Editing a minibinder against a Dysgonomas DUF4142 protein

The target was a DUF4142 domain-containing protein from Dysgonomas, or possibly one domain of it. Its site was a mostly helical surface, with hydrophobic side chains lying among charged ones and a loop toward one end.

Target sequence: MNKFILFCISFTIIFASCKSGNDKDFSNISVLVDEAEVIINKYDNNVQSALDSKKYDYIKVVSQAAMDSSNVKINDLKNLILSPPTEELRISAIAYIKSLQKIINAQELYTTISDTTSTDTAKDLDANFRETVEHAKKMREAYATKLNTLTN

Starting minibinder, 87 residues: MSIIEWLKNLLEMVEDEEDDDDDDDDDDDKEDIKEIKAFIRFALDIVEDDDDDDDEILKEAAKEAFADIMRLIFKRRIKRFDKDFFK

Backbone model:
């Protein structure tokens, strides 16, 4: 048996496995991440609307709803049946959604600023919000890089 | 914390927001920040020249405006986040 024939057989098996199972796995993961991003975008709109109408206590309600909805997406990701090549993408997707949840928490804490809050505390809450956003950018980039590597 | 330190912390937060929004800003939001910045600098000029009993009146007035200013900064932080993530 010729080395070239063995190489072609191995190469064909790798392509077939990557094509049939991994494409559906990538789509199942990316749909859940996209849905989580929609949850956060809607949450941001709800917070801004509550600020405009001075319904500051309502922000606690919408924050909990966004946390619950995004937790559903994390649980759906955990329950996916995935081929081994896509496992690192699942881990990155979950880490990214958790970083978005840190932003929800930071926004809820920001809303607690009142006329009795010290400026040192307010400065720390503002810095924390900005830091959670920067962290989420890094996690999004890590997820997007893994997705692009696996699909191209 | 003194009223001077309070106002300087507030000014620092407002100036960081203005730098973050240069090319993609809503014109109304940019004008609001300039007005807040001018107000804070005006209050600092008054307080730094004099620190007597009038500081308690200015401190109470600044506290009343503080939450509203922080909510404006917060909205601009959210809008920046949305632009960076969701275009």

All structures and binding outcomes here were computed, and none was checked by experiment. Each variant was made from the best design so far, called the reference, and compared with it. The starting design was the first reference.

1. R71W replaced an arginine in binder helix 3 that rested against target Y56. The variant ranked lower. Tryptophan reached target L51, Y56 and T111, but binder A67 lost target S114, binder F74 lost target V47, and binder D82 lost its hydrogen bond to target Q48. Accommodating the bulky ring may have shifted the helix.

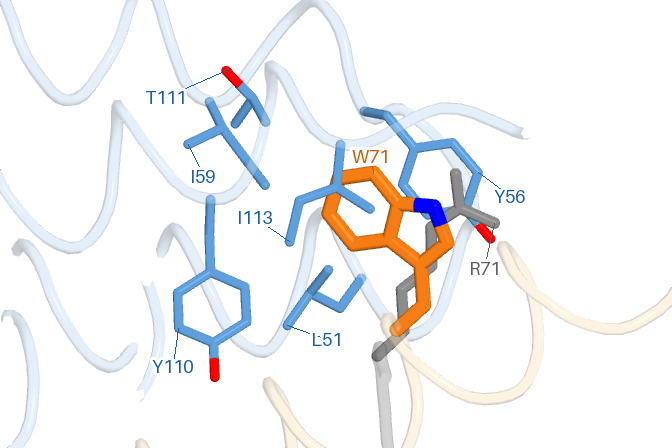
R71W is shown with the old side chain in gray, the new one in orange, and target residues including L51, Y56 and T111 in blue. In every panel, a dashed line is a polar contact in that particular model; some don't hold up in repeat predictions, and the text doesn't count them.

2. N9D/F66L changed two binder helices. N9, in helix 1, had hydrogen-bonded to target T119 and D120, while F66, in helix 3, lay against target I113, T117, T119 and A122. Predicted binding was about the same, and neither edit was kept. Aspartate traded the hydrogen bonds for a salt bridge to target K123 and sat near the like-charged D120. Leucine only grazed target T117, S118 and T119, while binder R71 gained a hydrogen bond to the backbone of target I113. Gains and losses may have cancelled.

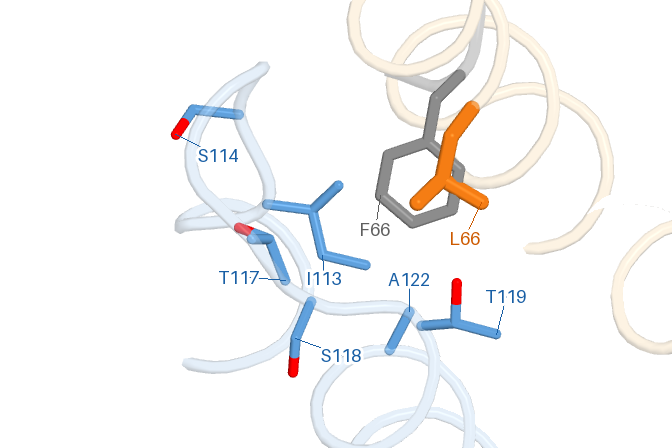
F66L is shown beside target I113, T117, T119 and A122.

3. D82L/F85R altered the end of binder helix 3. D82 had hydrogen-bonded to target Q48 and lain against the like-charged D44. F85 had contacted target L100, A136, K137 and R140. The variant was expected to be a much weaker binder. It could not be placed reliably on the target. Putting arginine near target K137 and R140 was a plausible cause, but the two edits were not separated.

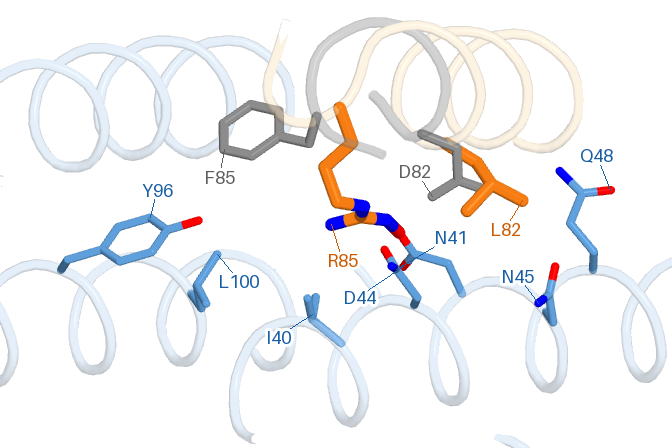
D82L/F85R is shown with target D44, Q48, Y96 and L100.

4. I73V/R77E edited binder helix 3, where I73 brushed target Y110 and D126. R77 had formed a salt bridge with target D126 and lain along F129 and R130. The pair was predicted to impair binding. Valine kept the marginal contacts, while glutamate paired with target R130 but faced the negative D126. Binder F74 and I78 both lost target F129. The charge reversal seemed the likelier cause, although neither edit was tried alone.

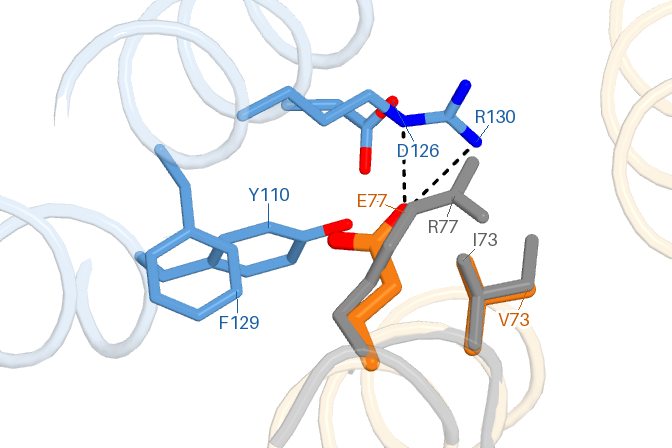
I73V/R77E appears with target Y110, D126, F129 and R130.

5. F86L removed an aromatic ring at the tip of binder helix 3 that touched target E37, I40 and N41. This variant was predicted to bind more weakly. Leucine touched the same residues, but hydrogen bonds from binder D82 to target Q48 and binder D84 to target R140 disappeared. The larger ring may have helped seat this end of the helix.

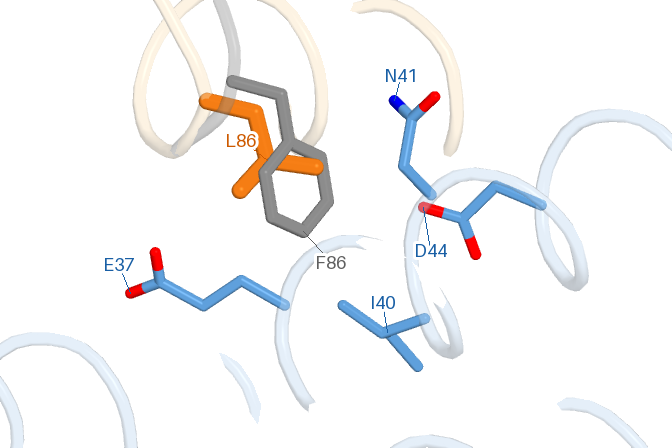
F86L is shown near target E37, I40 and N41.

6. K79R exchanged a lysine in binder helix 3 that only skimmed target Q48. The ranking was essentially unchanged, and the reference stayed. Arginine made no persistent target contact, consistent with a peripheral position that tolerated another long, positive side chain.

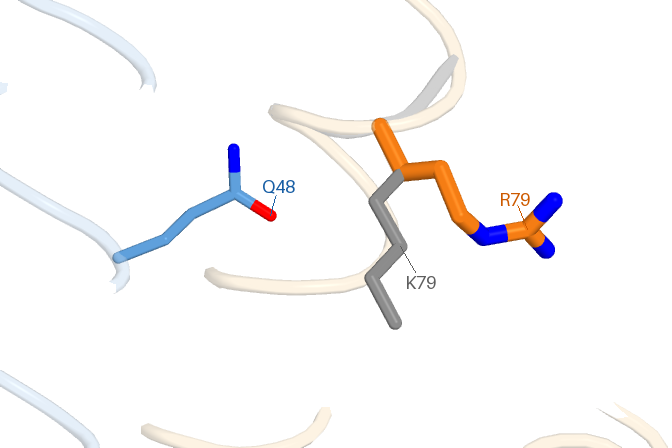
K79R is shown with target Q48.

7. I78A shortened a side chain in binder helix 3 that nestled among target D44, V47, Q48, Q107 and F129. The design ranked lower. Alanine scarcely reached that surface, and binder D82 and D84 lost their hydrogen bonds to the target. A lone methyl group probably left unfilled the space that isoleucine had occupied.

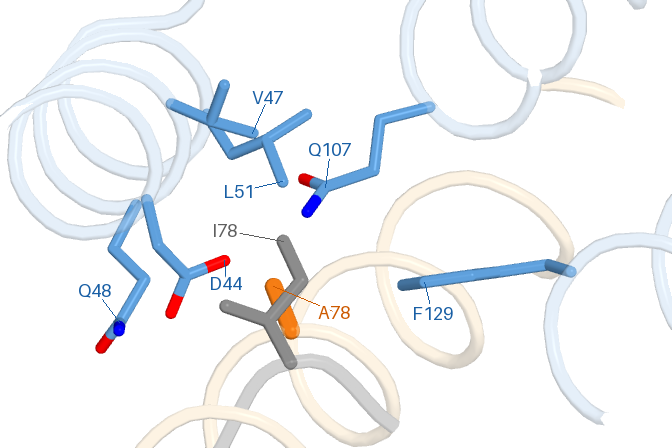
I78A appears among target D44, V47, Q48, Q107 and F129.

8. M70P replaced a methionine in binder helix 3 that lay against target Y110, I113 and A122. A weaker binder was expected. Proline met target S114 and D115 instead, and binder F66 lost target I113, T117 and T119. Proline lacks both methionine's reach and the backbone NH used in helical hydrogen bonding, so it probably disturbed the fit of this segment.

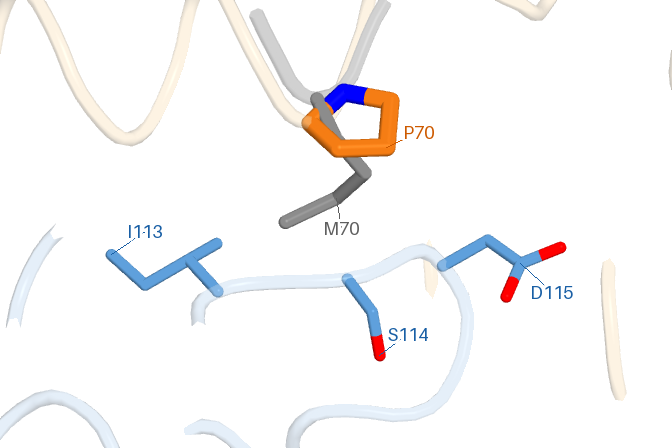
M70P is shown near target I113, S114 and D115, with the old binder laid onto the new pose.

9. K63I/F81I introduced two isoleucines into binder helix 3. K63 had only grazed target D115, whereas F81 sat against target I40, D44, I103 and V133. The variant ranked far lower, and no dependable binding arrangement emerged. Losing the ring from a largely hydrophobic patch was a reasonable explanation, but a contribution from K63I could not be excluded.

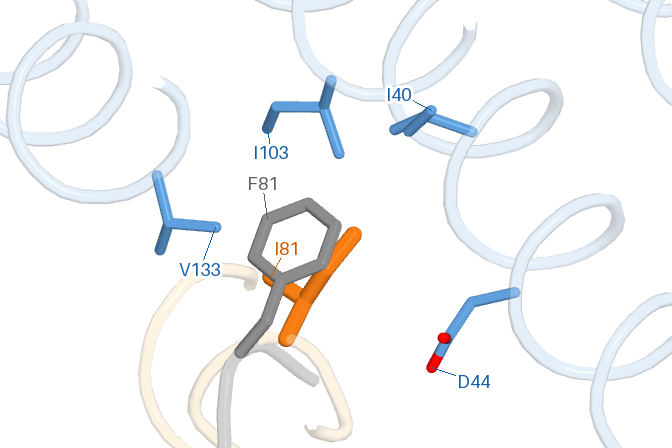
F81I is shown among target I40, D44, I103 and V133.

10. A67I enlarged a residue in binder helix 3 that touched S114 in the target loop. Predicted binding hardly changed, so the edit was not retained. Isoleucine added target D115, while binder F66 lost target T119 and binder F74 lost target F129. These losses may have offset the extra loop contact.

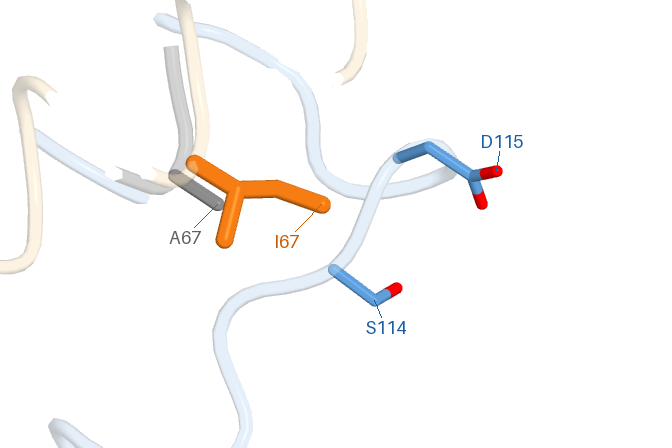
A67I appears beside target S114 and D115.

11. R77W replaced the binder arginine that paired with target D126 and lay along F129 and R130. The edit was predicted to impair binding severely. The variant's placement was too uncertain to assign contacts. Together with variant 4, this suggested that the position favored a flexible, positive partner for target D126, despite the nearby R130.

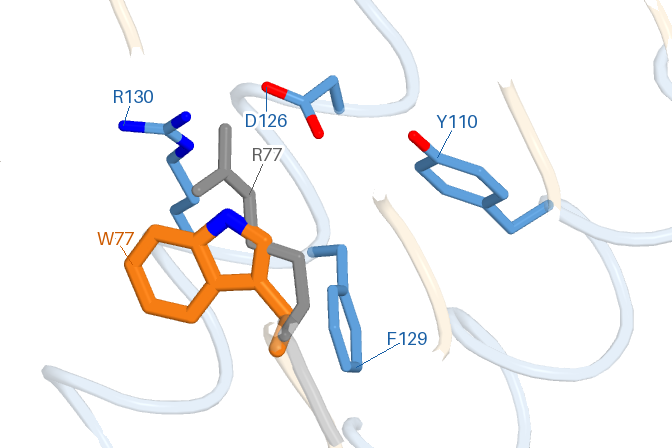
R77W is shown with target Y110, D126, F129 and R130.

12. K79V put valine in place of the binder lysine at the fringe of target Q48. The variant was predicted to bind far more weakly and had no well-defined position on the target. The marginal original contact did not explain this. Because arginine was tolerated, the loss of positive charge or valine's poorer helix propensity may have mattered.

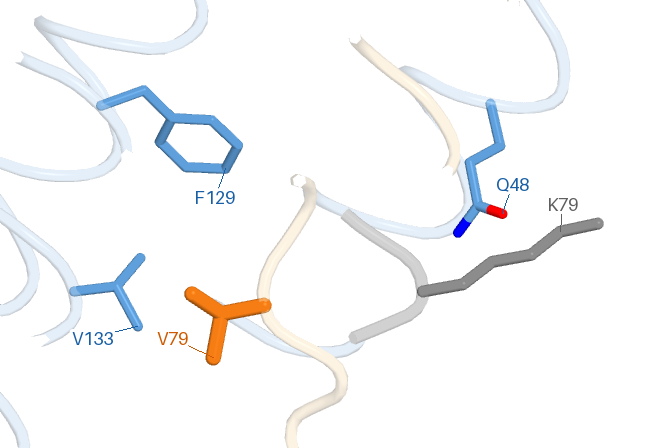
K79V is shown with target Q48, F129 and V133, with the variant laid onto the earlier design's pose.

13. A67I/K79R combined two earlier edits, at the binder alanine touching target S114 and the lysine skimming target Q48. The variant ranked higher and became the reference, carrying both edits forward. Isoleucine still touched target S114, and arginine had no lasting target partner. Elsewhere, binder M13, K63 and F85 gained target T119, D115 and Y96, respectively, while binder W6 and F66 lost target T119. Neither edit had helped alone, so the pair may have subtly reseated the binder. Their own contacts offered no explanation.

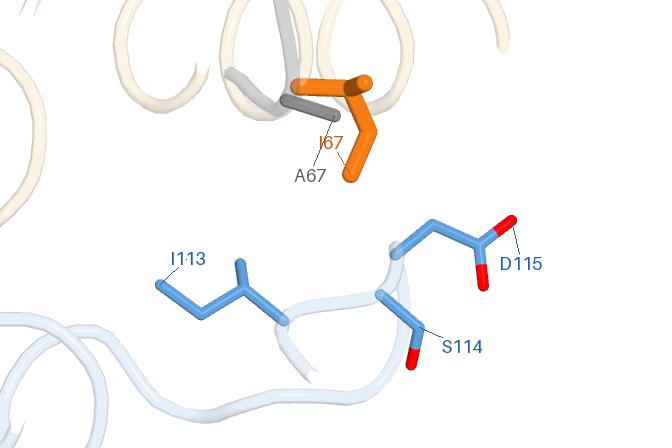
A67I is shown beside target I113, S114 and D115.

14. R71W was applied to the new reference, in which the binder arginine hydrogen-bonded to target Y56. The result was expected to be a much weaker binder. Tryptophan lay against target L51 and Y56 without that bond, while binder F66 lost target I113 and binder M70 lost target Y110. Although F66 regained target T119, the ring appeared to cost both a polar interaction and neighboring packing.

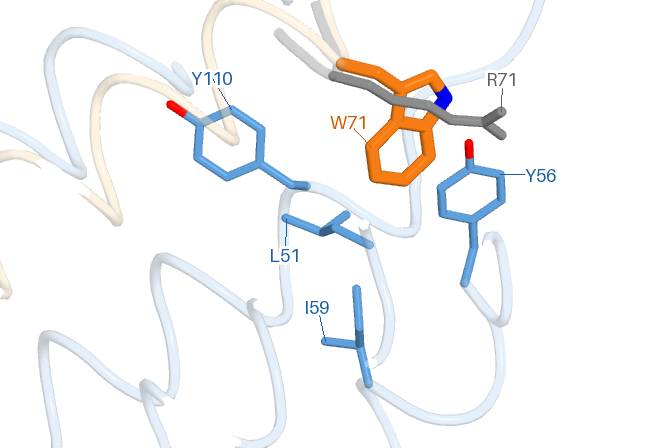
R71W appears with target L51, Y56, I59 and Y110.

15. M13I changed a methionine in binder helix 1 that contacted target T119 and K123. The variant was predicted to bind more tightly and became the reference. Isoleucine kept both partners, binder W6 regained target T119, and binder I67 reached target I113. The shorter, less flexible side chain may have let both helices settle more snugly around the target loop.

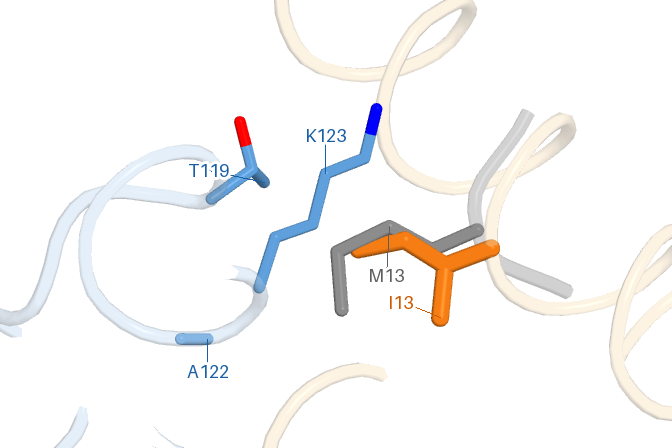
M13I is shown near target T119, A122 and K123.

16. F66N replaced the binder ring resting on target I113, T117 and A122 with a small amide. The design ranked far lower, and its bound arrangement could not be modelled with confidence. Since leucine had been tolerated here, albeit alongside N9D in an earlier reference, hydrophobic character probably mattered more than aromaticity.

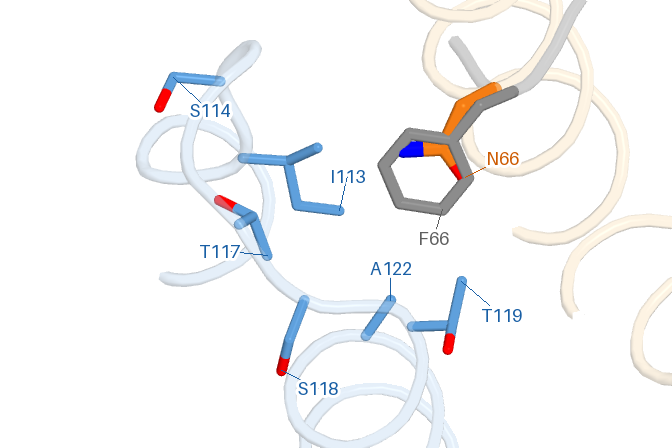
F66N appears among target I113, T117, T119 and A122.

17. R71W was made in the reference carrying M13I, where the binder arginine both leaned on and hydrogen-bonded to target Y56. The edit was predicted to impair binding. Tryptophan contacted target L51, Y56 and T111 but lost the hydrogen bond. Its lower ranking in every background suggested that this spot suited a flexible, polar side chain better than a broad ring.

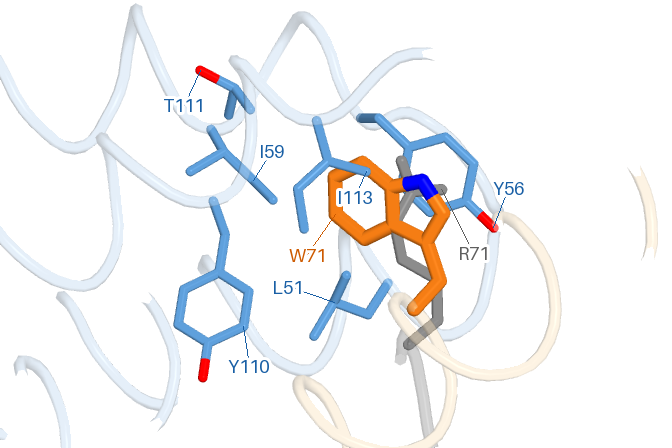
R71W is shown beside target L51, Y56 and T111.

The best design was variant 15, which carried M13I/A67I/K79R and ranked far higher than the start, with a confidently predicted interface.

Final sequence: MSIIEWLKNLLEIVEDEEDDDDDDDDDDDKEDIKEIKAFIRFALDIVEDDDDDDDEILKEAAKEAFIDIMRLIFKRRIRRFDKDFFK

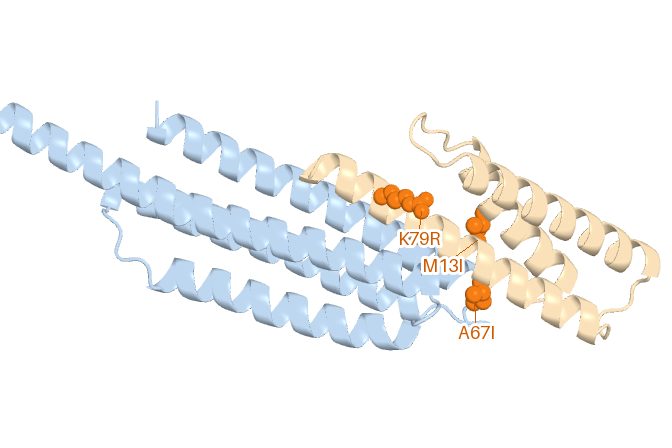
The whole final complex is shown with the target in pale blue, the binder in pale orange, and side chains that differ from the start as orange spheres.

The predictions favored a binder that laid the hydrophobic face of helix 3 along the site. Binder F66 and M70 covered the region around target I113 and A122, binder F74 and I78 met target V47 and Q107, and binder F81, F85 and F86 covered the patch around target I40, L100 and V133. Single edits supported keeping sizeable hydrophobic side chains at binder positions 66, 70 and 78, and phenylalanine over leucine at 86. The case for F81 and F85 rested on paired edits, and that for F74 on contacts alone.

Around this face, the predictions favored binder arginines at 71 and 77, facing target Y56 and D126. Salt bridges from binder E12, K75 and D84 to target K123, D52 and K137, respectively, were also present but went untested. The predicted gains came from isoleucine at binder position 13, and from isoleucine at 67 together with arginine at 79. The models disfavored tryptophan at 71 or 77, asparagine at 66, proline at 70, alanine at 78, and valine at 79, even though that last position hardly met the target.